# Mutating a nanobody against a Weeksellaceae DUF1579 protein

The target was a DUF1579 domain-containing protein from Weeksellaceae.

Target sequence, possibly a single domain: MEGNWSASTKSMEFKGKMKDPARPGKDCDVREVFTFVDDNTQKLEMYGPDSKTGKEFKMMEIKFTRKK

Starting nanobody, numbered sequentially along the chain: EVQLVESGGGLVQAGDSLRLSCTASGRTFNIVLMAWFRQAPGKEREFVSVIAWRHGITDYADSVRGRFSISADSAKNTVYLQMNSLKPEDTAVYYCAVLEPGNFTTDIDNVPWTHWGQGTQVTVSS

Folding the sequences together gives this model.
């Protein structure tokens, strides 16, 4: 696993490359971040480059909520 | 274009264990989540378990928590569902599903699962 844990944000981050869904045959740089938001909530985020600007943006977020 | 093949289903007795496998092929670099679902006759498909592929974090439906365990072998592009202490209520067709990257914000209950396997039958007799 090539993840980096951050205690201050309670998150695990992986940096890597993935096949770019907007550019067939090309890869893009991505960051995938899993965060323990609180006792009942976790989230998974993916950041990648904006196709127009090249700047990183959050392309995907999935929230996990513990059922009470 | 990820393709999923489940295996390991069968007929067992209550209290037995089974291990299901789901092997992914194709564009496996794009896997974000893998999950197991099941569908009993006359019922809607229901969530069983999920694993975050890179992070290894897992979650389970309450009905199987403590009895079922999901795990992954990324070198083989395979996810497993270890099912212990099986009950007749666990009888169903078990499906694996994968989520590939997209541009959305959602919760786990509304994930737009990208690809589904064909299913494998698990039957638990009393």
């Amino acid at each position: 696993m090539e993840g980096n844990w951050s205690a201050s944000t309670k998150s695990m981050e992986f940096k890597g490359k993935m096949k770019d869904p907007a550019r067939p045959g090309k890869d893009c740089d991505v960051r995938e971040v899993f965060t323990f938001v609180d006792d009942n909530t976790q989230k998974l985020e993916m950041y990648g480059p904006d196709s127009k600007t090249g700047k990183e943006f959050k392309m995907m977020e999935i929230k996990f909520t513990r059922k009470k | 274009e990820v393709q999923l093949v489940e295996s390991g289903g069968g007929l067992v007795q209550a209290g037995d264990s089974l291990r299901l496998s789901c092997t992914a092929s194709g564009r496996t670099f794009n896997i974000v989540l893998m999950a197991w679902f099941r569908q009993a006759p006359g019922k809607e498909r229901e969530f069983v378990s999920v694993i975050a592929w890179r992070h290894g974090i897992t979650d389970y439906a309450d009905s199987v928590r403590g009895r079922f365990s999901i795990s992954a072998d990324s070198a083989k592009n395979t996810v497993y569902l270890q099912m212990n202490s099986l009950k007749p209520e666990d009888t169903a067709v078990y499906y694996c599903a994968v989520l590939e990257p997209g541009n959305f914000t959602t919760d786990i209950d509304n994930v737009p699962w990208t690809h589904w396997g064909q299913g494998t039958q698990v039957t638990v007799s009393s």

All structures and binding effects here are model predictions, and experiments might show something different.

## 1. Ile57→Leu/Val111→Gly

When Ile57→Leu/Val111→Gly went into the binder, predicted affinity fell sharply. In the starting baseline, Ile57 in CDR2 rested against target Phe34 and Phe36, and Val111 in CDR3 against target Ile62. The variant could not be placed reliably on the target. Glycine may have removed hydrophobic contact and loosened the loop, but neither mutation was tested alone.

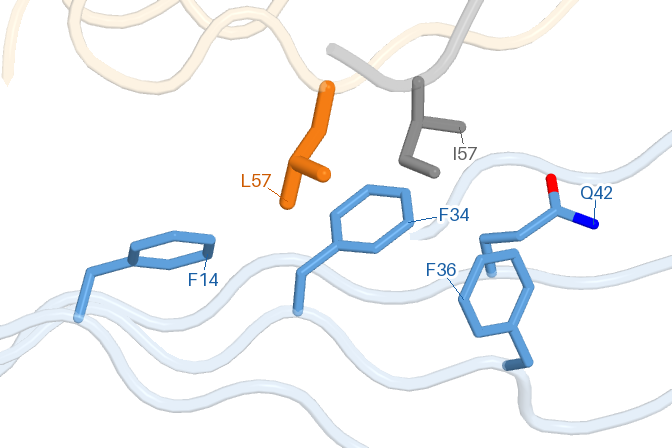
Ile57→Leu near target Phe14, Phe34, Phe36 and Gln42, with the old side chain gray, the new one orange and target residues blue. In every panel, a dashed line is a polar contact in that particular model; the discussion ignores those that don't recur across predictions.

## 2. His55→Phe

Binding was modelled for His55→Phe, which helped. His55 in CDR2 had sat among target Met12, Phe14, Val33 and Phe34 and hydrogen-bonded to target Glu32. Phenylalanine gave up that bond, kept those neighbours and also reached target Met1 and Leu44. This largely nonpolar patch apparently suited a hydrophobic ring, and the variant became the baseline.

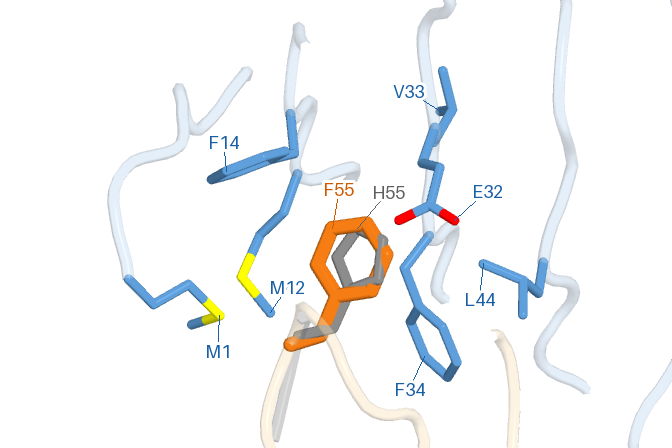
His55→Phe among target Met1, Met12, Phe14, Glu32, Phe34 and Leu44.

## 3. Arg54→Val/Pro101→Gly

The Arg54→Val/Pro101→Gly change seemed to hurt predicted binding badly. Arg54 in CDR2 had lain against target Phe14 and formed a salt bridge with target Glu32, while Pro101 in CDR3 touched target Met18 and Met46. No dependable complex emerged. Losing the charge pair, the rigid proline ring or both could have been responsible.

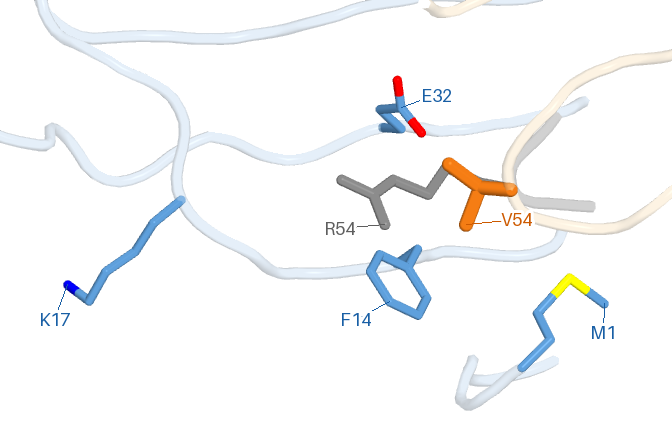
Arg54→Val, overlaid on the earlier design's pose, near target Met1, Phe14, Lys17 and Glu32.

## 4. Val32→Asp/Thr106→Phe

The Val32→Asp/Thr106→Phe form was predicted to grip the target far less tightly. Val32 in CDR1 had contacted target Leu44 and Met60, and Thr106 in CDR3 had made backbone hydrogen bonds with target Glu61 and Lys63. The new binding geometry was uncertain. Aspartate may have brought charge into a hydrophobic spot, or phenylalanine may have disturbed the backbone pairing.

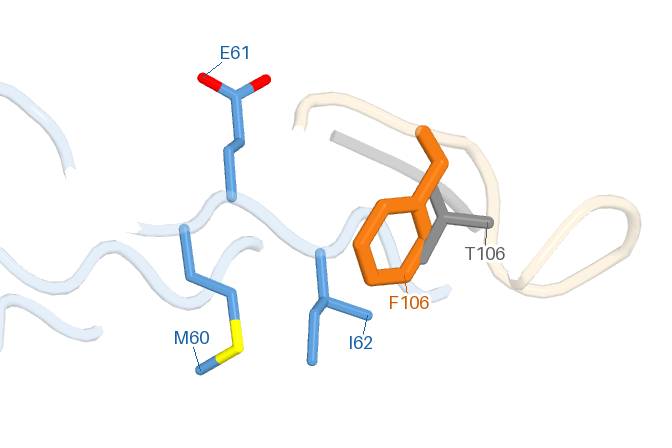
Thr106→Phe beside target Met60, Glu61 and Ile62.

## 5. Phe55→Met

With Phe55→Met, the binder ranked below the baseline in predicted binding. Methionine still touched target Met12, Phe14 and Phe34, but no longer Met1, Glu32, Val33 or Leu44. Hydrophobicity alone seemed insufficient, since the flexible chain covered less of the patch than the flat ring had.

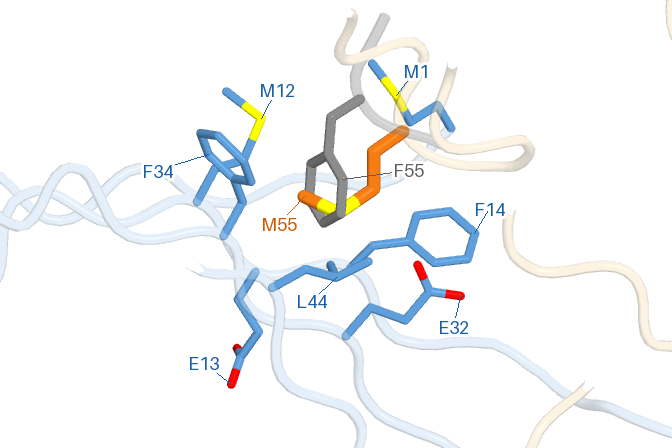
Phe55→Met among target Met1, Met12, Phe14, Glu32, Phe34 and Leu44.

## 6. Gly102→Arg

The mutation modelled here was Gly102→Arg, and it appeared to impair binding. Either residue at this CDR3 position only grazed target Met59 and Met60, so its direct contacts did not explain the drop. Elsewhere, binder Ile57 lost touch with target Met12.

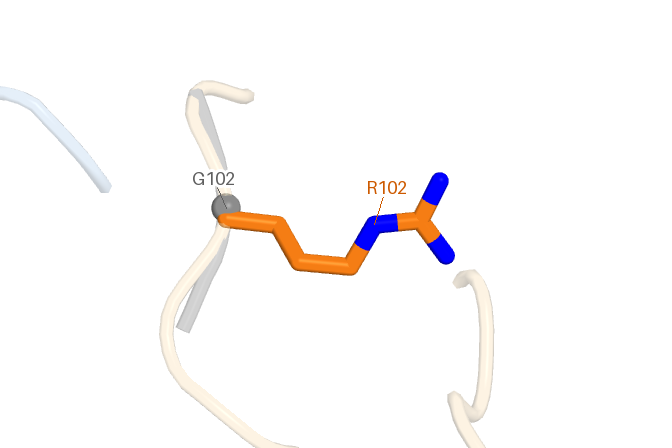
Gly102→Arg, with no target residue near enough to draw.

## 7. Asn30→Glu/Leu33→Asp

Putting Asn30→Glu/Leu33→Asp into the binder lowered computed affinity steeply. In CDR1, Asn30 had touched target Met18, and Leu33 had nestled against target Ile62 and Phe64. The model found no convincing bound arrangement. Burying a carboxylate among nonpolar residues is costly, which made Asp33 a plausible culprit, although Glu30 could have contributed.

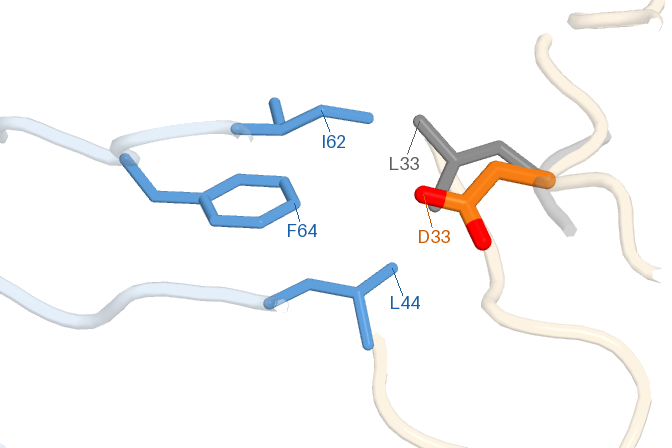
Leu33→Asp, overlaid on the earlier design's pose, near target Leu44, Ile62 and Phe64.

## 8. Phe29→Asp/Asn103→Ile

Binding was computed for Phe29→Asp/Asn103→Ile, and the pair improved it. In CDR3, Asn103 had only brushed target Phe57 and Met59, whereas isoleucine made nonpolar contact with target Pro21.

In CDR1, Phe29 had no consistent partner in the baseline. Asp29 landed near target Asp27, normally an unfavorable pairing, but binder Arg27 gained a salt bridge to that same target residue. Binder Asn30 also gained a hydrogen bond to the backbone of target Lys19. Either mutation could have helped, and both entered the baseline.

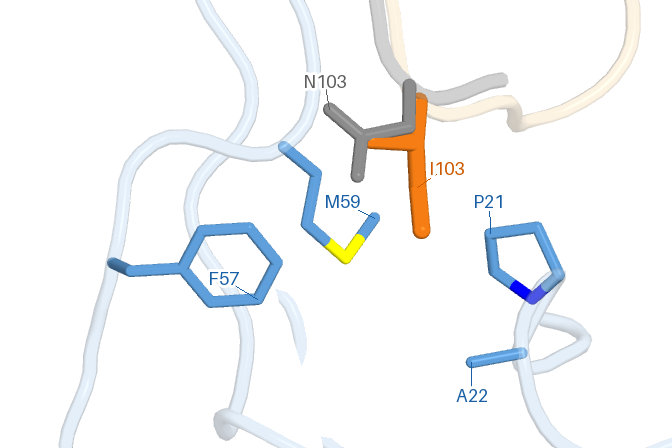
Asn103→Ile near target Pro21, Ala22, Phe57 and Met59.

## 9. Asp59→Leu/Ile103→Ala

The Asp59→Leu/Ile103→Ala change seemed to weaken modelled binding. Leu59 in CDR2 settled against target Phe64, which aspartate had only skimmed. However, Ala103 did not reach target Pro21, and binder Arg27 lost its salt bridge. This fitted a need for bulk at position 103 without isolating it.

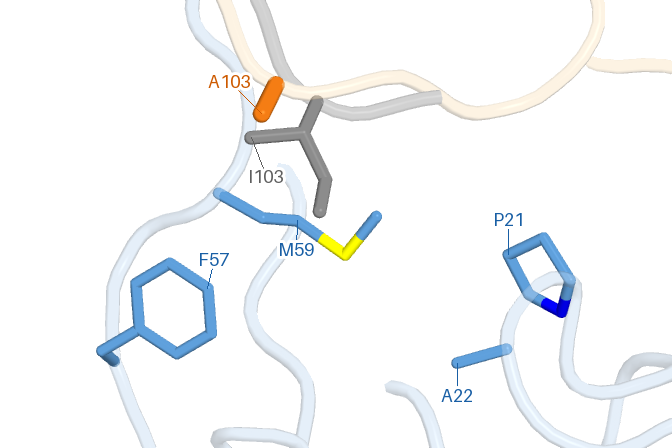
Ile103→Ala near target Pro21, Ala22, Phe57 and Met59.

## 10. Phe104→Val

The Phe104→Val form held the target less tightly in the prediction. This CDR3 residue kept its backbone hydrogen bonds to target Met59 and Glu61 and its contact with Met60, but lost target Ile62. Binder Asn30 also let go of target Lys19. The large ring probably added packing that backbone pairing could not replace.

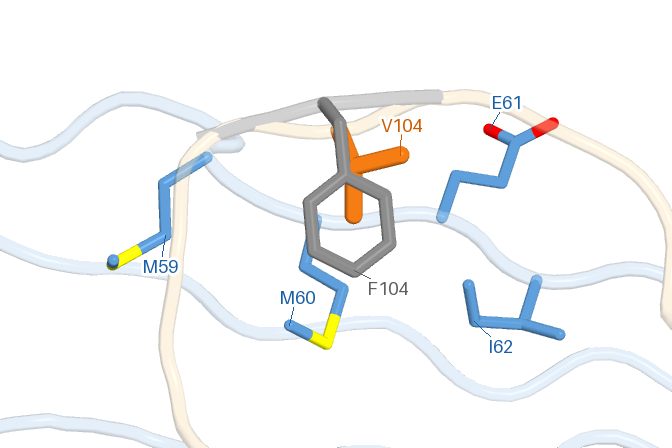
Phe104→Val beside target Met59, Met60, Glu61 and Ile62.

## 11. Pro101→Ile/Thr105→Lys

With Pro101→Ile/Thr105→Lys, expected binding ranked alongside the baseline. Ile101 kept proline's contacts with target Met18, Lys19 and Met46 and added Pro21. Lys105 lay against target Glu61 as threonine had, without forming a salt bridge. Lost packing at binder Leu33, Val50 and Leu99 may have offset any gain. Neither mutation was kept.

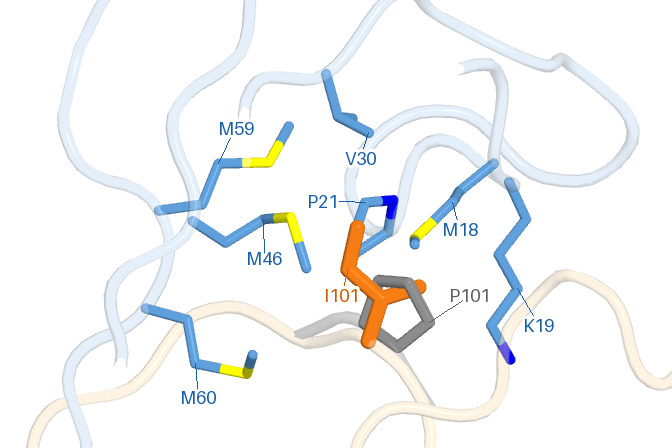
Pro101→Ile among target Met18, Lys19, Pro21 and Met46.

## 12. Pro101→Phe/Gly102→Leu

Modelled next was Pro101→Phe/Gly102→Leu, which appeared to leave binding about the same. Phe101 lost target Lys19 but added target Pro21, Val30, Met59 and Met60, while Leu102 stayed at the fringe. Binder Arg27 lost its salt bridge. Position 101 seemed to have room for larger hydrophobic residues, but with no net benefit the baseline stood.

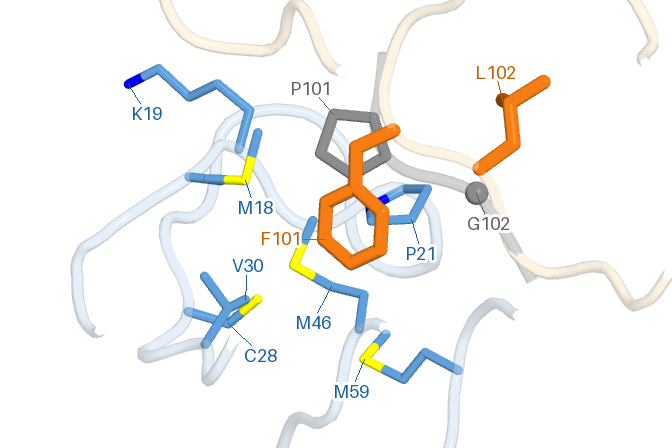
Pro101→Phe/Gly102→Leu near target Met18, Lys19, Pro21, Val30, Met46 and Met59.

## 13. Asn110→Asp/Thr114→Asn

When Asn110→Asp/Thr114→Asn was introduced, predicted affinity held roughly steady. Neither original CDR3 residue had a lasting target contact. Asp110 found none either, and Asn114 only grazed target Lys19, which probably explained the indifference. The pair was not carried forward.

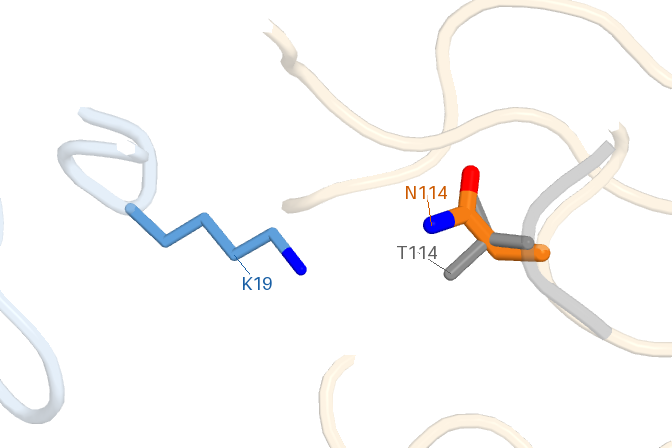
Thr114→Asn near target Lys19.

## 14. Asp29→Leu

Binding was modelled for Asp29→Leu, which hurt it. Leucine removed the like-charge pairing with target Asp27 but found no stable partner. Meanwhile, binder Arg27 lost its salt bridge, and binder Leu99 and Glu100 lost packing against target Met60 and Lys19, respectively. Aspartate may therefore have helped indirectly, perhaps by positioning CDR1.

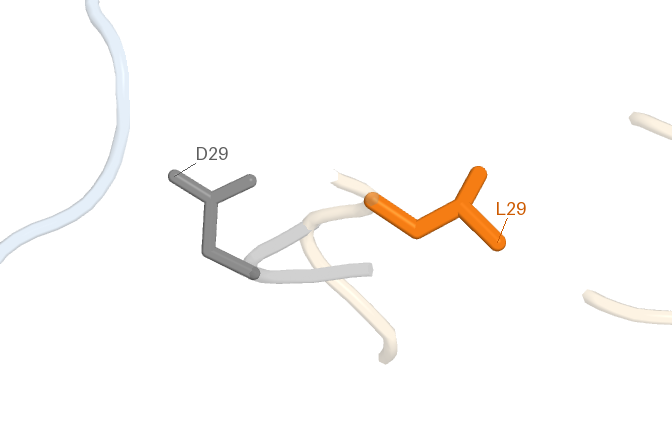
Asp29→Leu, with the old binder overlaid on the new pose and no target residue near enough to draw.

## 15. Ala52→Thr/Thr114→Asp

The Ala52→Thr/Thr114→Asp change seemed to help predicted binding. Thr52 in CDR2 touched target Phe34 as alanine had, and position 114 still lacked a steady partner. Binder Ile108 gained contact with target Ile62, while some packing against target Phe36 and Phe64 disappeared. The contacts offered no clear explanation, but both mutations joined the baseline.

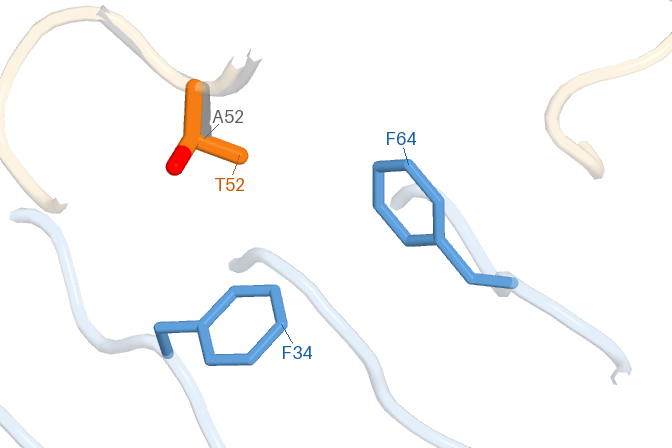
Ala52→Thr near target Phe34 and Phe64.

## 16. Phe55→Leu

The Phe55→Leu form was computed to grip less tightly. Leucine retained target Met12 and Phe14 but lost Glu13, Glu32, Phe34 and Leu44. As with methionine, a nonaromatic side chain covered less surface, suggesting that the ring's size and shape mattered.

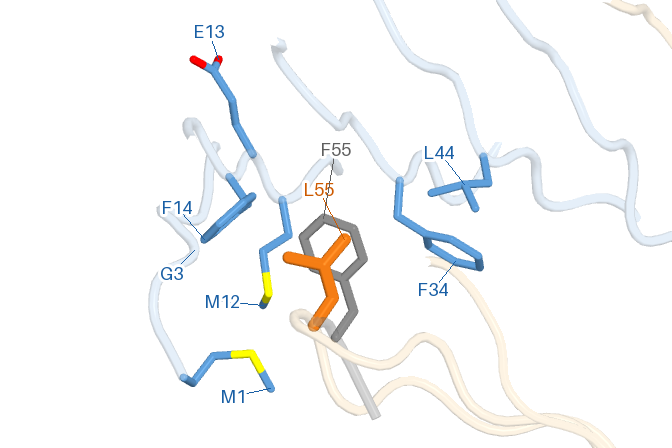
Phe55→Leu among target Met12, Glu13, Phe14, Phe34 and Leu44.

## 17. Glu100→Arg

With Glu100→Arg, the binder was predicted to rank below the baseline. Glu100 in CDR3 had leaned on target Lys19 and formed a salt bridge with it. Arginine made no persistent contact, and binder Asn30 moved its hydrogen bond from the backbone of target Lys19 to that of Lys17. Reversing the charge probably cost a useful attraction.

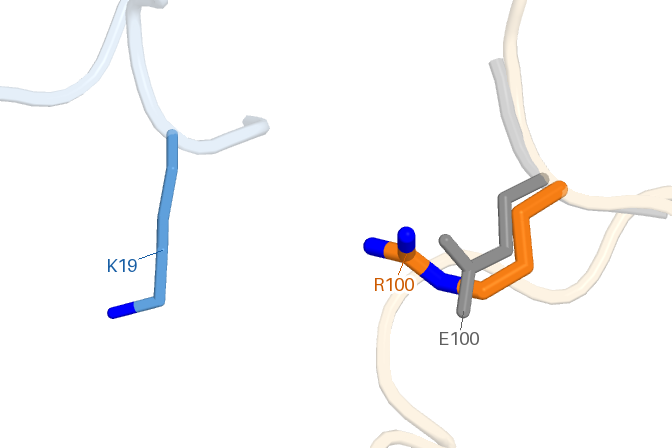
Glu100→Arg near target Lys19.

## The final design and what this target wants

The best design was variant 15, which carried Phe29→Asp/Ala52→Thr/His55→Phe/Asn103→Ile/Thr114→Asp. It was predicted to bind far better than the start, with a confidently modelled interface.

Final sequence: EVQLVESGGGLVQAGDSLRLSCTASGRTDNIVLMAWFRQAPGKEREFVSVITWRFGITDYADSVRGRFSISADSAKNTVYLQMNSLKPEDTAVYYCAVLEPGIFTTDIDNVPWDHWGQGTQVTVSS

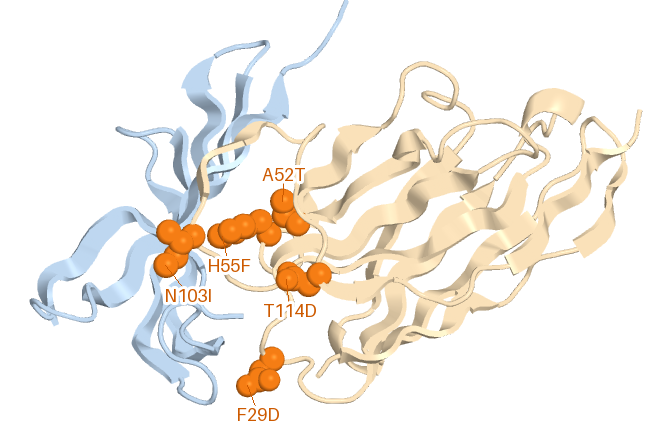
The whole final complex, with the target pale blue, the binder pale orange and side chains that differ from the start as orange spheres.

The predictions favored a binder that paired with a target strand and covered the hydrophobic surface beside it. Binder Phe104, Thr106 and Ile108 made backbone hydrogen bonds along target Met59, Glu61 and Lys63. At position 104, phenylalanine reached target Ile62 and did better than valine. At binder position 55, facing target Met12, Phe14 and Phe34, phenylalanine beat histidine, methionine and leucine.

Paired mutations gave less direct support for nonpolar side chains at binder positions 32, 33 and 111, and for isoleucine at 103 against target Pro21. Position 101 accepted proline, isoleucine or phenylalanine. Among the binder's charges, the predictions favored Glu100 opposite target Lys19, and Asp29 despite the nearby target aspartate. Thr52 and Asp114 were supported only as a pair.

The predictions argued against shrinking the aromatic anchors or putting arginine at binder position 100 or 102. The largest losses all came from double mutations that placed either aspartate (32 or 33) or glycine (101 or 111) where the binder had made a hydrophobic contact.